Interviewer: The target is a PadR N-terminal domain-containing transcription regulator from Bacillota: MAREKYQTLTEQMFYILICLKNEACGVDIMKMAAELTDGRVLIGPGTLYSLLDNFVKEKMIIETKTENRKKSYIITNLGEEMLEKEYRRLTKQKSDYEALVKGGGQDER

The starting nanobody, numbered sequentially rather than by an antibody scheme: EVQLVESGGRLVRTGGSLRLSCAASGSLSSFFDIGWFRQAPGKEREVVALIYISDGRTWHADFVKGRFTISRDNAKNTVYLQMNSLKPEDTAVYYCAALSQEDLKTYWGQGTQVTVSS

The predicted pose of the binder on its target:
């Protein structure tokens, strides 16, 4: 089940799900992830389609159409729950770093 | 156990309108998403529209945009599909399906036939 399988998300998974907040095909996902991250997150086609297949199996996304051999997808509420859970995990990590490494609250923040 | 019952399918003329209903046995808040799907003879089942239960946001497939509208009535535990400007290619069995938050299973209704005559 998705909640048990994906207790955390890799950065590639995170950006795939962000891109699928709107309907998109695999080529568009690869392009958007690279653009959003200024080239830091690059997702190869093999990795992308393996992850998309798994996300469909785990009901985090659904396939919406296939046109000219091109499949499109959109996120489900479960996929959004998983994305929100990861967002909260990252926020806690950022907060812990600020509190324990930076010596606690910075006035400019 | 979740039960979904579709209703409202019938024969209509091209250009006509029809409203489908999907009644759930329990609260809609127990689901992540509810959607309408359709399957014409010899074709694969395809998603028509989704409603995201948490915030009420909707999504519609390109082939029905501007013609079909998904909606809900939480008090009646019912999801609707308003179908306008119907075309012969809309002829299909229409199913509702819901993803349960409790068991993460997808539940399907039995389907309702929509036939659009020229």
């Amino acid at each position: 089940m998705a909640r048990e399988k994906y207790q955390t998300l890799t950065e590639q998974m995170f950006y795939i799900l962000i891109c699928l907040k709107n309907e998109a095909c695999g080529v568009d996902i690869m392009k958007m992830a690279a653009e959003l991250t200024d080239g830091r997150v690059l997702i190869g086609p093999g990795t992308l389609y393996s992850l998309l297949d798994n996300f469909v199996k785990e009901k985090m996304i659904i396939e919406t159409k296939t046109e000219n051999r091109k499949k499109s997808y959109i996120i489900t509420n479960l996929g959004e729950e998983m994305l929100e859970k990861e967002y909260r995990r990252l926020t806690k990590q950022k907060s812990d770093y600020e509190a324990l490494v930076k010596g606690g609250g910075q006035d400019e923040r | 156990e979740v039960q979904l019952v579709e209703s409202g399918g019938r024969l209509v003329r091209t250009g006509g309108s029809l409203r489908l209903s999907c009644a759930a046995s329990g609260s809609l808040s127990s689901f992540f998403d509810i959607g309408w799907f359709r399957q014409a003879p010899g074709k694969e089942r395809e998603v028509v529209a989704l409603i995201y239960i948490s915030d009420g946001r909707t999504w519609h497939a390109d082939f029905v945009k501007g013609r079909f509208t998904i909606s809900r009535d939480n008090a009646k535990n019912t999801v609707y599909l308003q179908m306008n400007s119907l075309k012969p290619e809309d002829t299909a069995v229409y199913y509702c399906a819901a993803l349960s938050q409790e068991d993460l299973k997808t539940y399907w209704g039995q389907g309702t036939q929509v036939t659009v005559s020229s």

Designer: Every structure and binding outcome here is a computer prediction, not a measurement.

Interviewer: The binder's Y52, in CDR2, hydrogen-bonds to the target's I75 backbone and rests against T76, N77 and E80. Can Y52H out-bind the starting baseline?

Designer: No, it is predicted to fall far short. No reliable pose emerges, but the shorter histidine may fail to replace tyrosine's bond and packing.

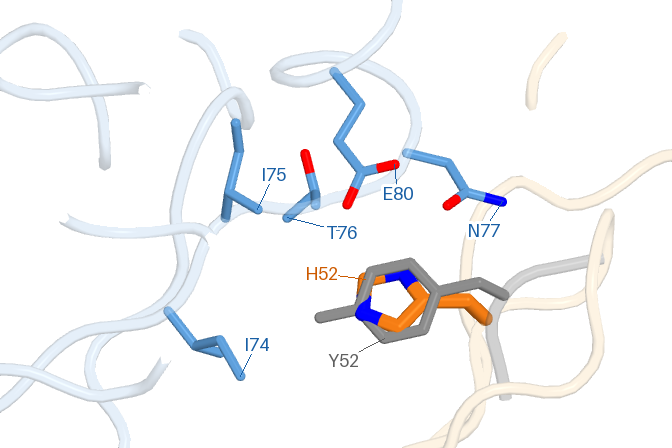
Y52H near target I75, T76, N77 and E80, with the old side chain gray, the new one orange and target residues blue. Only one of the repeated predictions is pictured each time, with dashes for its possible hydrogen bonds; the description keeps to bonds found in a majority of the models.

Interviewer: R57 in CDR2 forms a salt bridge with target E80, close to the like-charged K21. Would R57Q strengthen the grip?

Designer: No, the predicted grip weakens greatly, and the binder's placement is uncertain. The bridge probably matters more than any repulsion from K21.

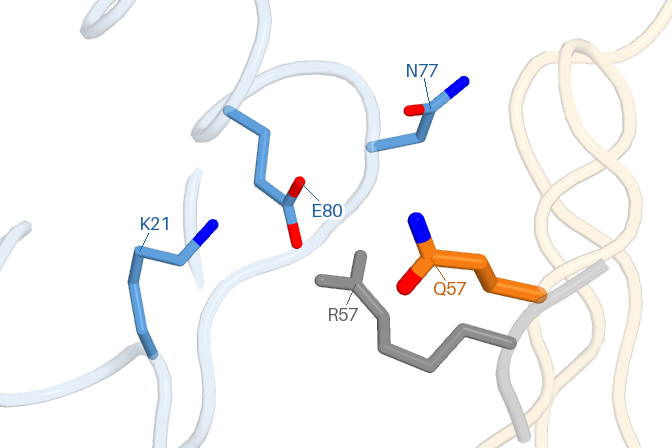
R57Q beside target K21, N77 and E80.

Interviewer: F32 in CDR1 lies against target N77, L78 and E81. Is binding up, down or flat after F32Y?

Designer: Up, by prediction, making this the baseline. The ring keeps its packing, while the added hydroxyl hydrogen-bonds to target R3 and E81, which likely explains the gain.

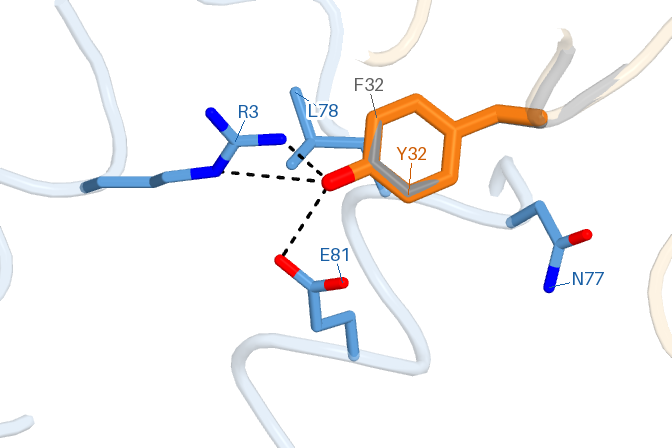
F32Y with target R3, N77, L78 and E81.

Interviewer: In CDR3, Q101's backbone bonds to target R3, while L104 touches M1 and L78 and makes a backbone hydrogen bond to K59. How should Q101R/L104V rank?

Designer: Above the baseline in predicted binding, so both substitutions stay. R101 forms a salt bridge with target E81, which loses its bond to the binder's Y32, and V104 touches target M1 and K59. The charge pair may help, but neither substitution is isolated.

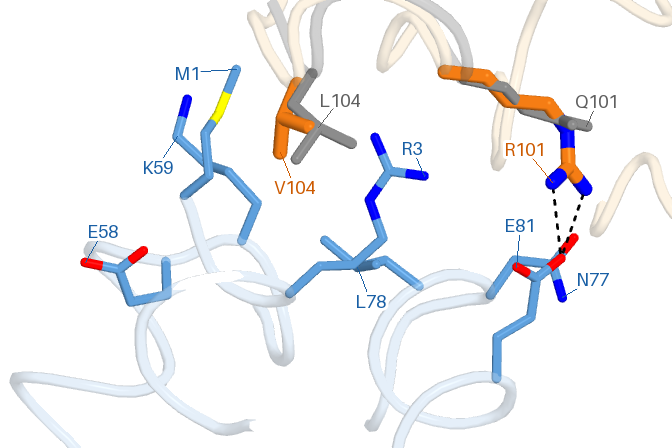
Q101R/L104V among target M1, R3, K59, L78 and E81.

Interviewer: D33 in CDR1 touches target T76 and N77 and bonds to N77's backbone, while Y52 bonds to target I75. What happens to affinity with D33N/Y52H?

Designer: Predicted affinity holds steady, and the baseline stays. N33 keeps aspartate's contacts; H52 touches target T76 and N77 and bonds to E80 instead of I75. Histidine's earlier cost evidently depends on context, perhaps on N33 or the substitutions already adopted.

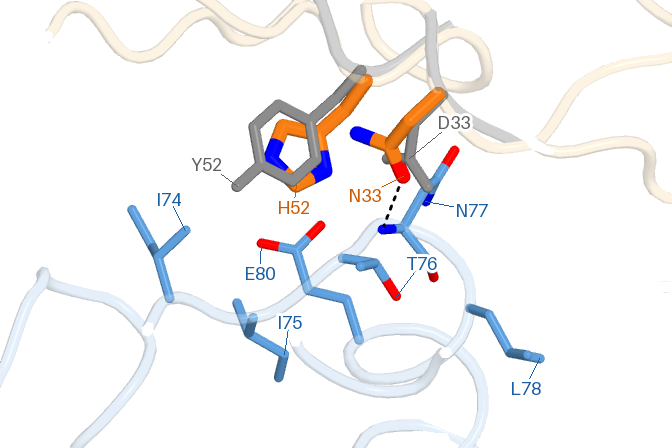
D33N/Y52H beside target I75, T76, N77 and E80.

Interviewer: In CDR3, V104 touches target M1 and K59, and T106 hydrogen-bonds to that lysine. Can V104L/T106D beat the baseline?

Designer: No, its computed binding falls short. L104 reaches target M1, R3 and L78, and D106 forms a salt bridge with K59. These contacts look favorable and do not explain the drop.

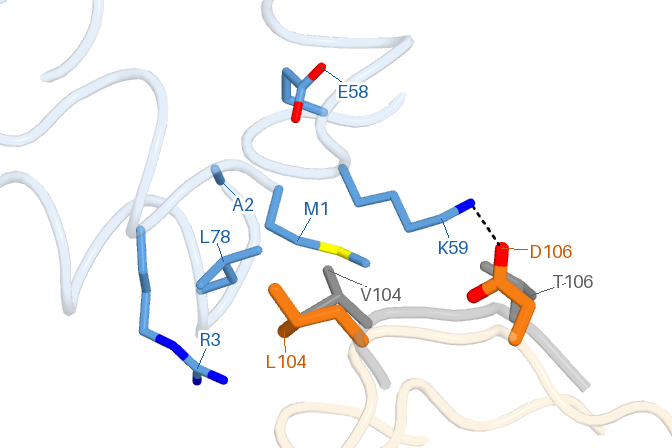
V104L/T106D near target M1, R3, K59 and L78.

Interviewer: In CDR2, Y52 bonds to target I75, and W59 covers target T64 and I74. Would Y52N/W59H tighten the grip?

Designer: No, modelled binding stays roughly where it was, so neither is kept. N52 hydrogen-bonds to target N77 and E80, and H59 touches E23 and I74. New polar bonds may offset the loss of the larger rings.

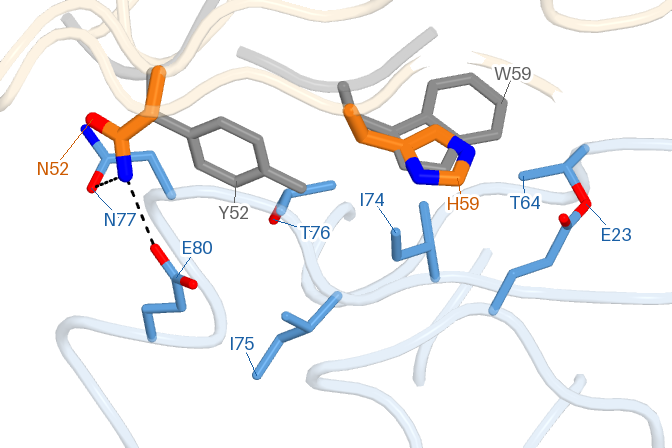
Y52N/W59H with target E23, T64, I74, N77 and E80.

Interviewer: The binder's R101 pairs with target E81, and its T106 bonds to target K59. Up, down or flat after R101K/T106Q?

Designer: Down, in the prediction. K101 makes a backbone bond to target R3 but no salt bridge, and Q106 only grazes K59. Either loss could matter; keeping a positive charge does not guarantee keeping its partner.

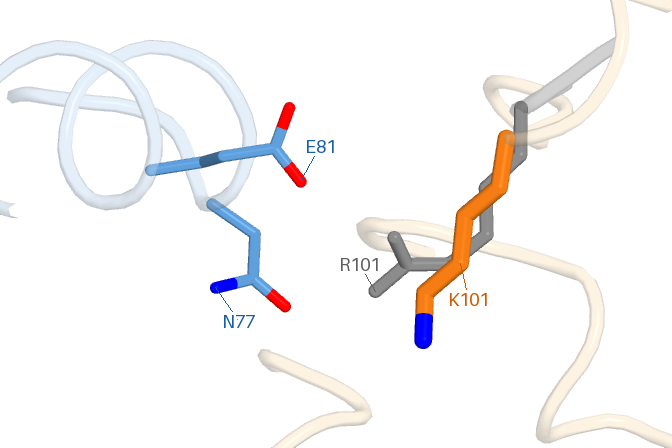
R101K near target N77 and E81.

Interviewer: The binder's D33 contacts target T76 and N77, while D103 in CDR3 just brushes target M1. Where does D33Q/D103T rank?

Designer: Above the baseline in computed binding, and it takes over. Q33 keeps the T76 contact and N77 backbone bond; T103 has no lasting contact. Framework residues E44 and V47 gain hydrogen bonds to target T66 and T64, while contacts with K59, K65 and L78 are lost. A small shift in seating may be responsible, though neither substitution can take sole credit.

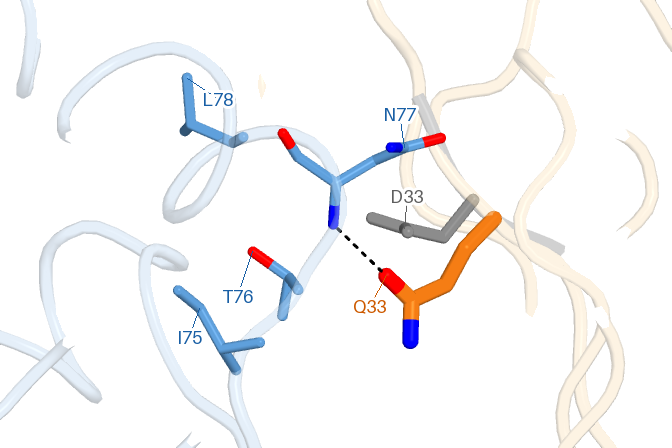
D33Q beside target I75, T76, N77 and L78.

Interviewer: D55 in CDR2 makes no consistent contact with the target. What does D55S do to affinity?

Designer: Predicted affinity holds steady, so D55 stays. Serine also makes no stable contact, which probably explains the tie.

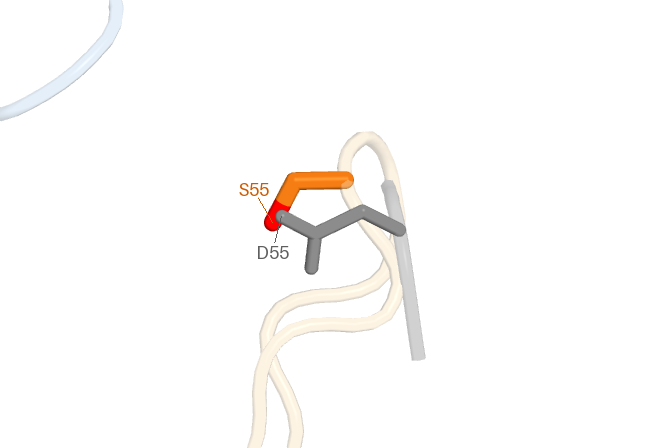
D55S, with no target residue close enough to draw.

Interviewer: The binder's Q33 contacts target T76 and N77's backbone, and its V104 touches M1 and K59. Can Q33D/V104L out-bind the baseline?

Designer: No, it is predicted to fall short. D33 keeps the backbone bond and L104 adds contacts with target R3 and L78, but the framework's bonds to T64 and T66 disappear. That loss may outweigh the contacts regained.

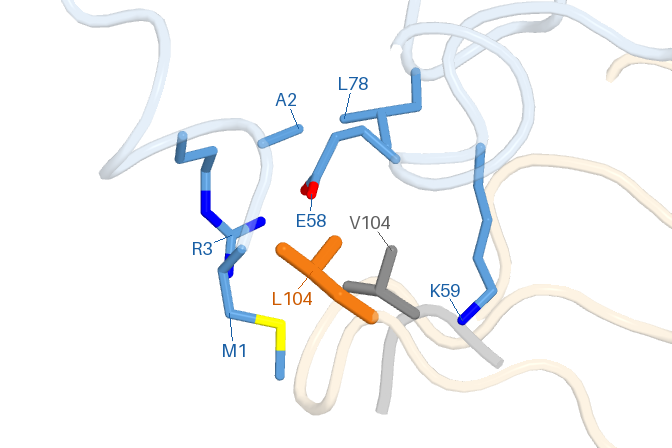
V104L among target M1, R3, K59 and L78.

Interviewer: L99 in CDR3 leans on target K59, and the binder's Y52 still bonds to I75. Would Y52L/L99W strengthen binding?

Designer: No, predicted binding is far weaker, with no dependable pose. Leucine cannot make tyrosine's side-chain bond, and tryptophan may be too bulky, but this candidate cannot separate the two.

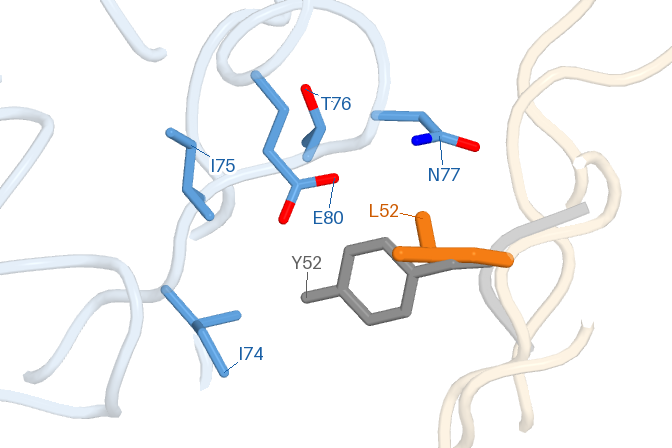
Y52L laid onto the earlier design's pose, near target I75, T76, N77 and E80.

Interviewer: The binder's Q33 meets target T76 and N77, while its L99 touches only K59. Up, down or flat after Q33N/L99I?

Designer: Predicted binding goes up, and both join the baseline. N33 preserves glutamine's contacts, I99 touches target I62 and T76 as well as K59, and the binder's T106 regains its K59 bond. Isoleucine branches nearer the backbone and may fill this patch better, though N33 could also contribute.

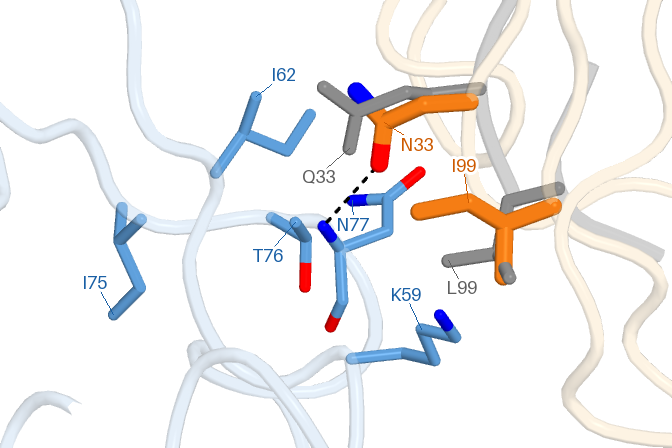
Q33N/L99I with target K59, I62, T76 and N77.

Interviewer: The binder's Y52 retains its bond to target I75 and its packing against T76, N77 and E80. How does Y52L alone rank?

Designer: Far below the baseline in predicted binding, with no trustworthy pose. Leucine is enough to do the damage here, probably because it offers neither a flat ring nor a polar group.

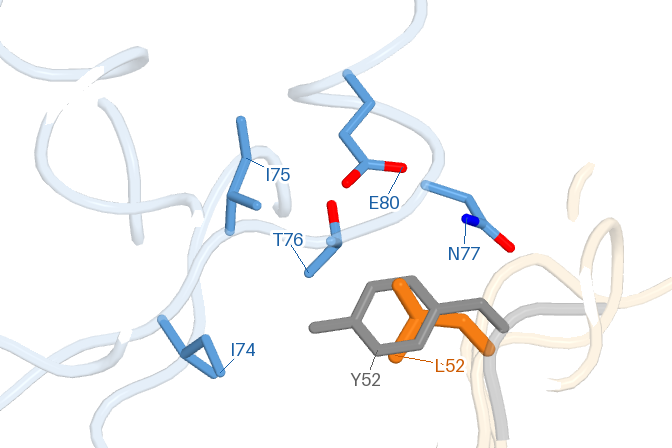
Y52L beside target I75, T76, N77 and E80.

Interviewer: The binder's N33 bonds to the target's N77 backbone, and its I99 sits against K59, I62 and T76. What happens to affinity with N33A/I99V?

Designer: Computed affinity falls sharply, and the pose is too uncertain to read contacts. Alanine has no hydrogen-bonding side chain and valine fills less space, so either could be responsible.

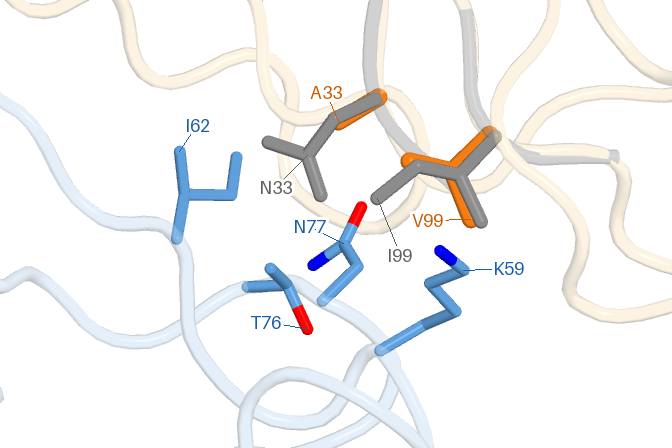
N33A/I99V laid onto the earlier design's pose, near target K59, I62, T76 and N77.

Interviewer: The binder's W59 lies against target E23, T64 and I74, and its Y52 bonds to I75. Can Y52V/W59V outdo the baseline?

Designer: No, it falls far short in the prediction, without a convincing pose. Small valines presumably cannot cover the surface that the aromatic rings do, or compensate with polar bonds.

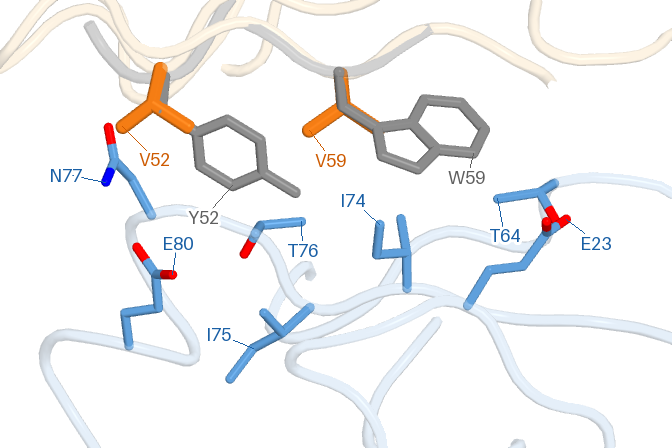
Y52V/W59V laid onto the earlier design's pose, near target E23, T64, I74, I75 and N77.

Interviewer: With N33 contacting target T76 and N77, and I99 contacting target K59, I62 and T76, would N33D/I99L improve the grip?

Designer: No, the modelled grip weakens greatly. D33 keeps the N77 backbone bond, but L99 touches only K59, and framework residues E44 and E46 lose target T66 and K65. Poorer packing and a charge at position 33 are both plausible causes.

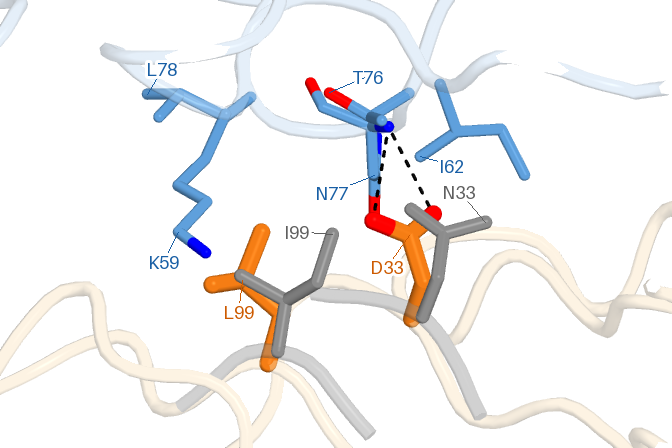
N33D/I99L among target K59, I62, T76 and N77.

Interviewer: The binder's Y32 rests on target N77, L78 and E81, and S54 in CDR2 bonds to N77 through both backbone and side chain. Up, down or flat after Y32W/S54T?

Designer: Down, as predicted. Both new residues keep those contacts, but the binder's R101 loses its bridge to E81 and its T106 loses the K59 bond. The added bulk may disturb CDR3.

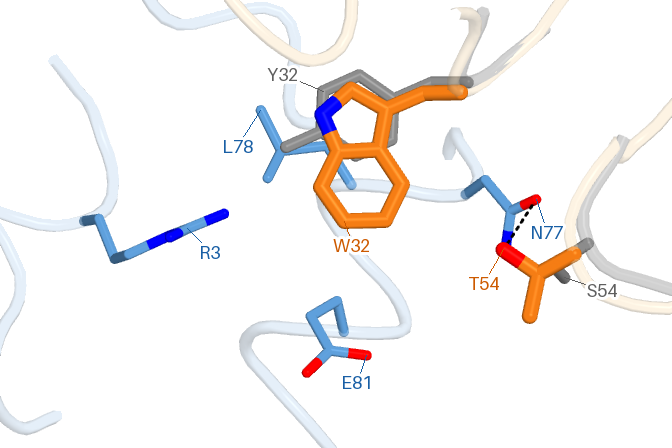
Y32W/S54T with target R3, N77, L78 and E81.

Interviewer: In CDR2, Y52 bonds to target I75, and I53's backbone bonds to target N77. How should Y52F/I53L rank?

Designer: Far below the baseline in predicted binding. L53 keeps its backbone bond, while F52 touches target T76 and N77 but loses I75 and E80. The missing hydroxyl is a likely cause, although I53L may share the blame.

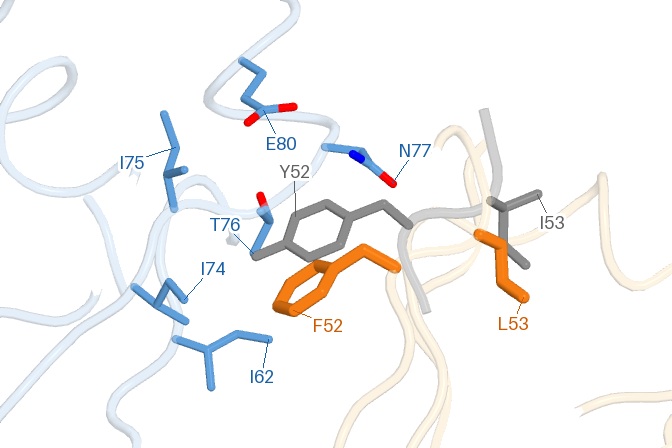
Y52F/I53L near target I75, T76, N77 and E80.

Interviewer: Which candidate is best overall?

Designer: The one carrying F32Y/D33N/L99I/Q101R/D103T/L104V, with a confidently modelled interface and far better predicted binding than the start: EVQLVESGGRLVRTGGSLRLSCAASGSLSSFYNIGWFRQAPGKEREVVALIYISDGRTWHADFVKGRFTISRDNAKNTVYLQMNSLKPEDTAVYYCAAISRETVKTYWGQGTQVTVSS

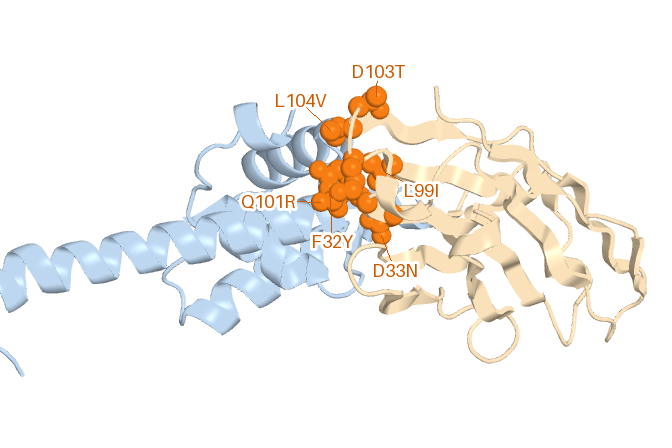
The whole final complex, with the target pale blue, the binder pale orange and side chains that differ from the start as orange spheres.

Interviewer: What does this target want from a binder?

Designer: The predictions favor hydrogen bonds and close packing along the target's I74 to E81 stretch. In the binder's CDR2, that means tyrosine at 52 to reach the I75 backbone, serine at 54 beside N77, arginine at 57 to pair with E80, and a ring at 59 over I74. In CDR1, they favor tyrosine at 32 and a neutral amide at 33 to meet the N77 backbone.

In CDR3, the favored set is isoleucine at 99 against target K59, I62 and T76, arginine at 101 facing E81, and valine at 104 and threonine at 106 beside K59. The framework adds contacts along target T64 to T66. The preferences in CDR3 and at 33, 54 and 59 come from paired substitutions, so they are less certain.

The predictions argue against purely hydrophobic side chains at binder position 52, where even polar replacements only tie, and only alongside another substitution. They also disfavor trading R57 for glutamine, shrinking 33 and 99 together, and enlarging 32 and 54 together.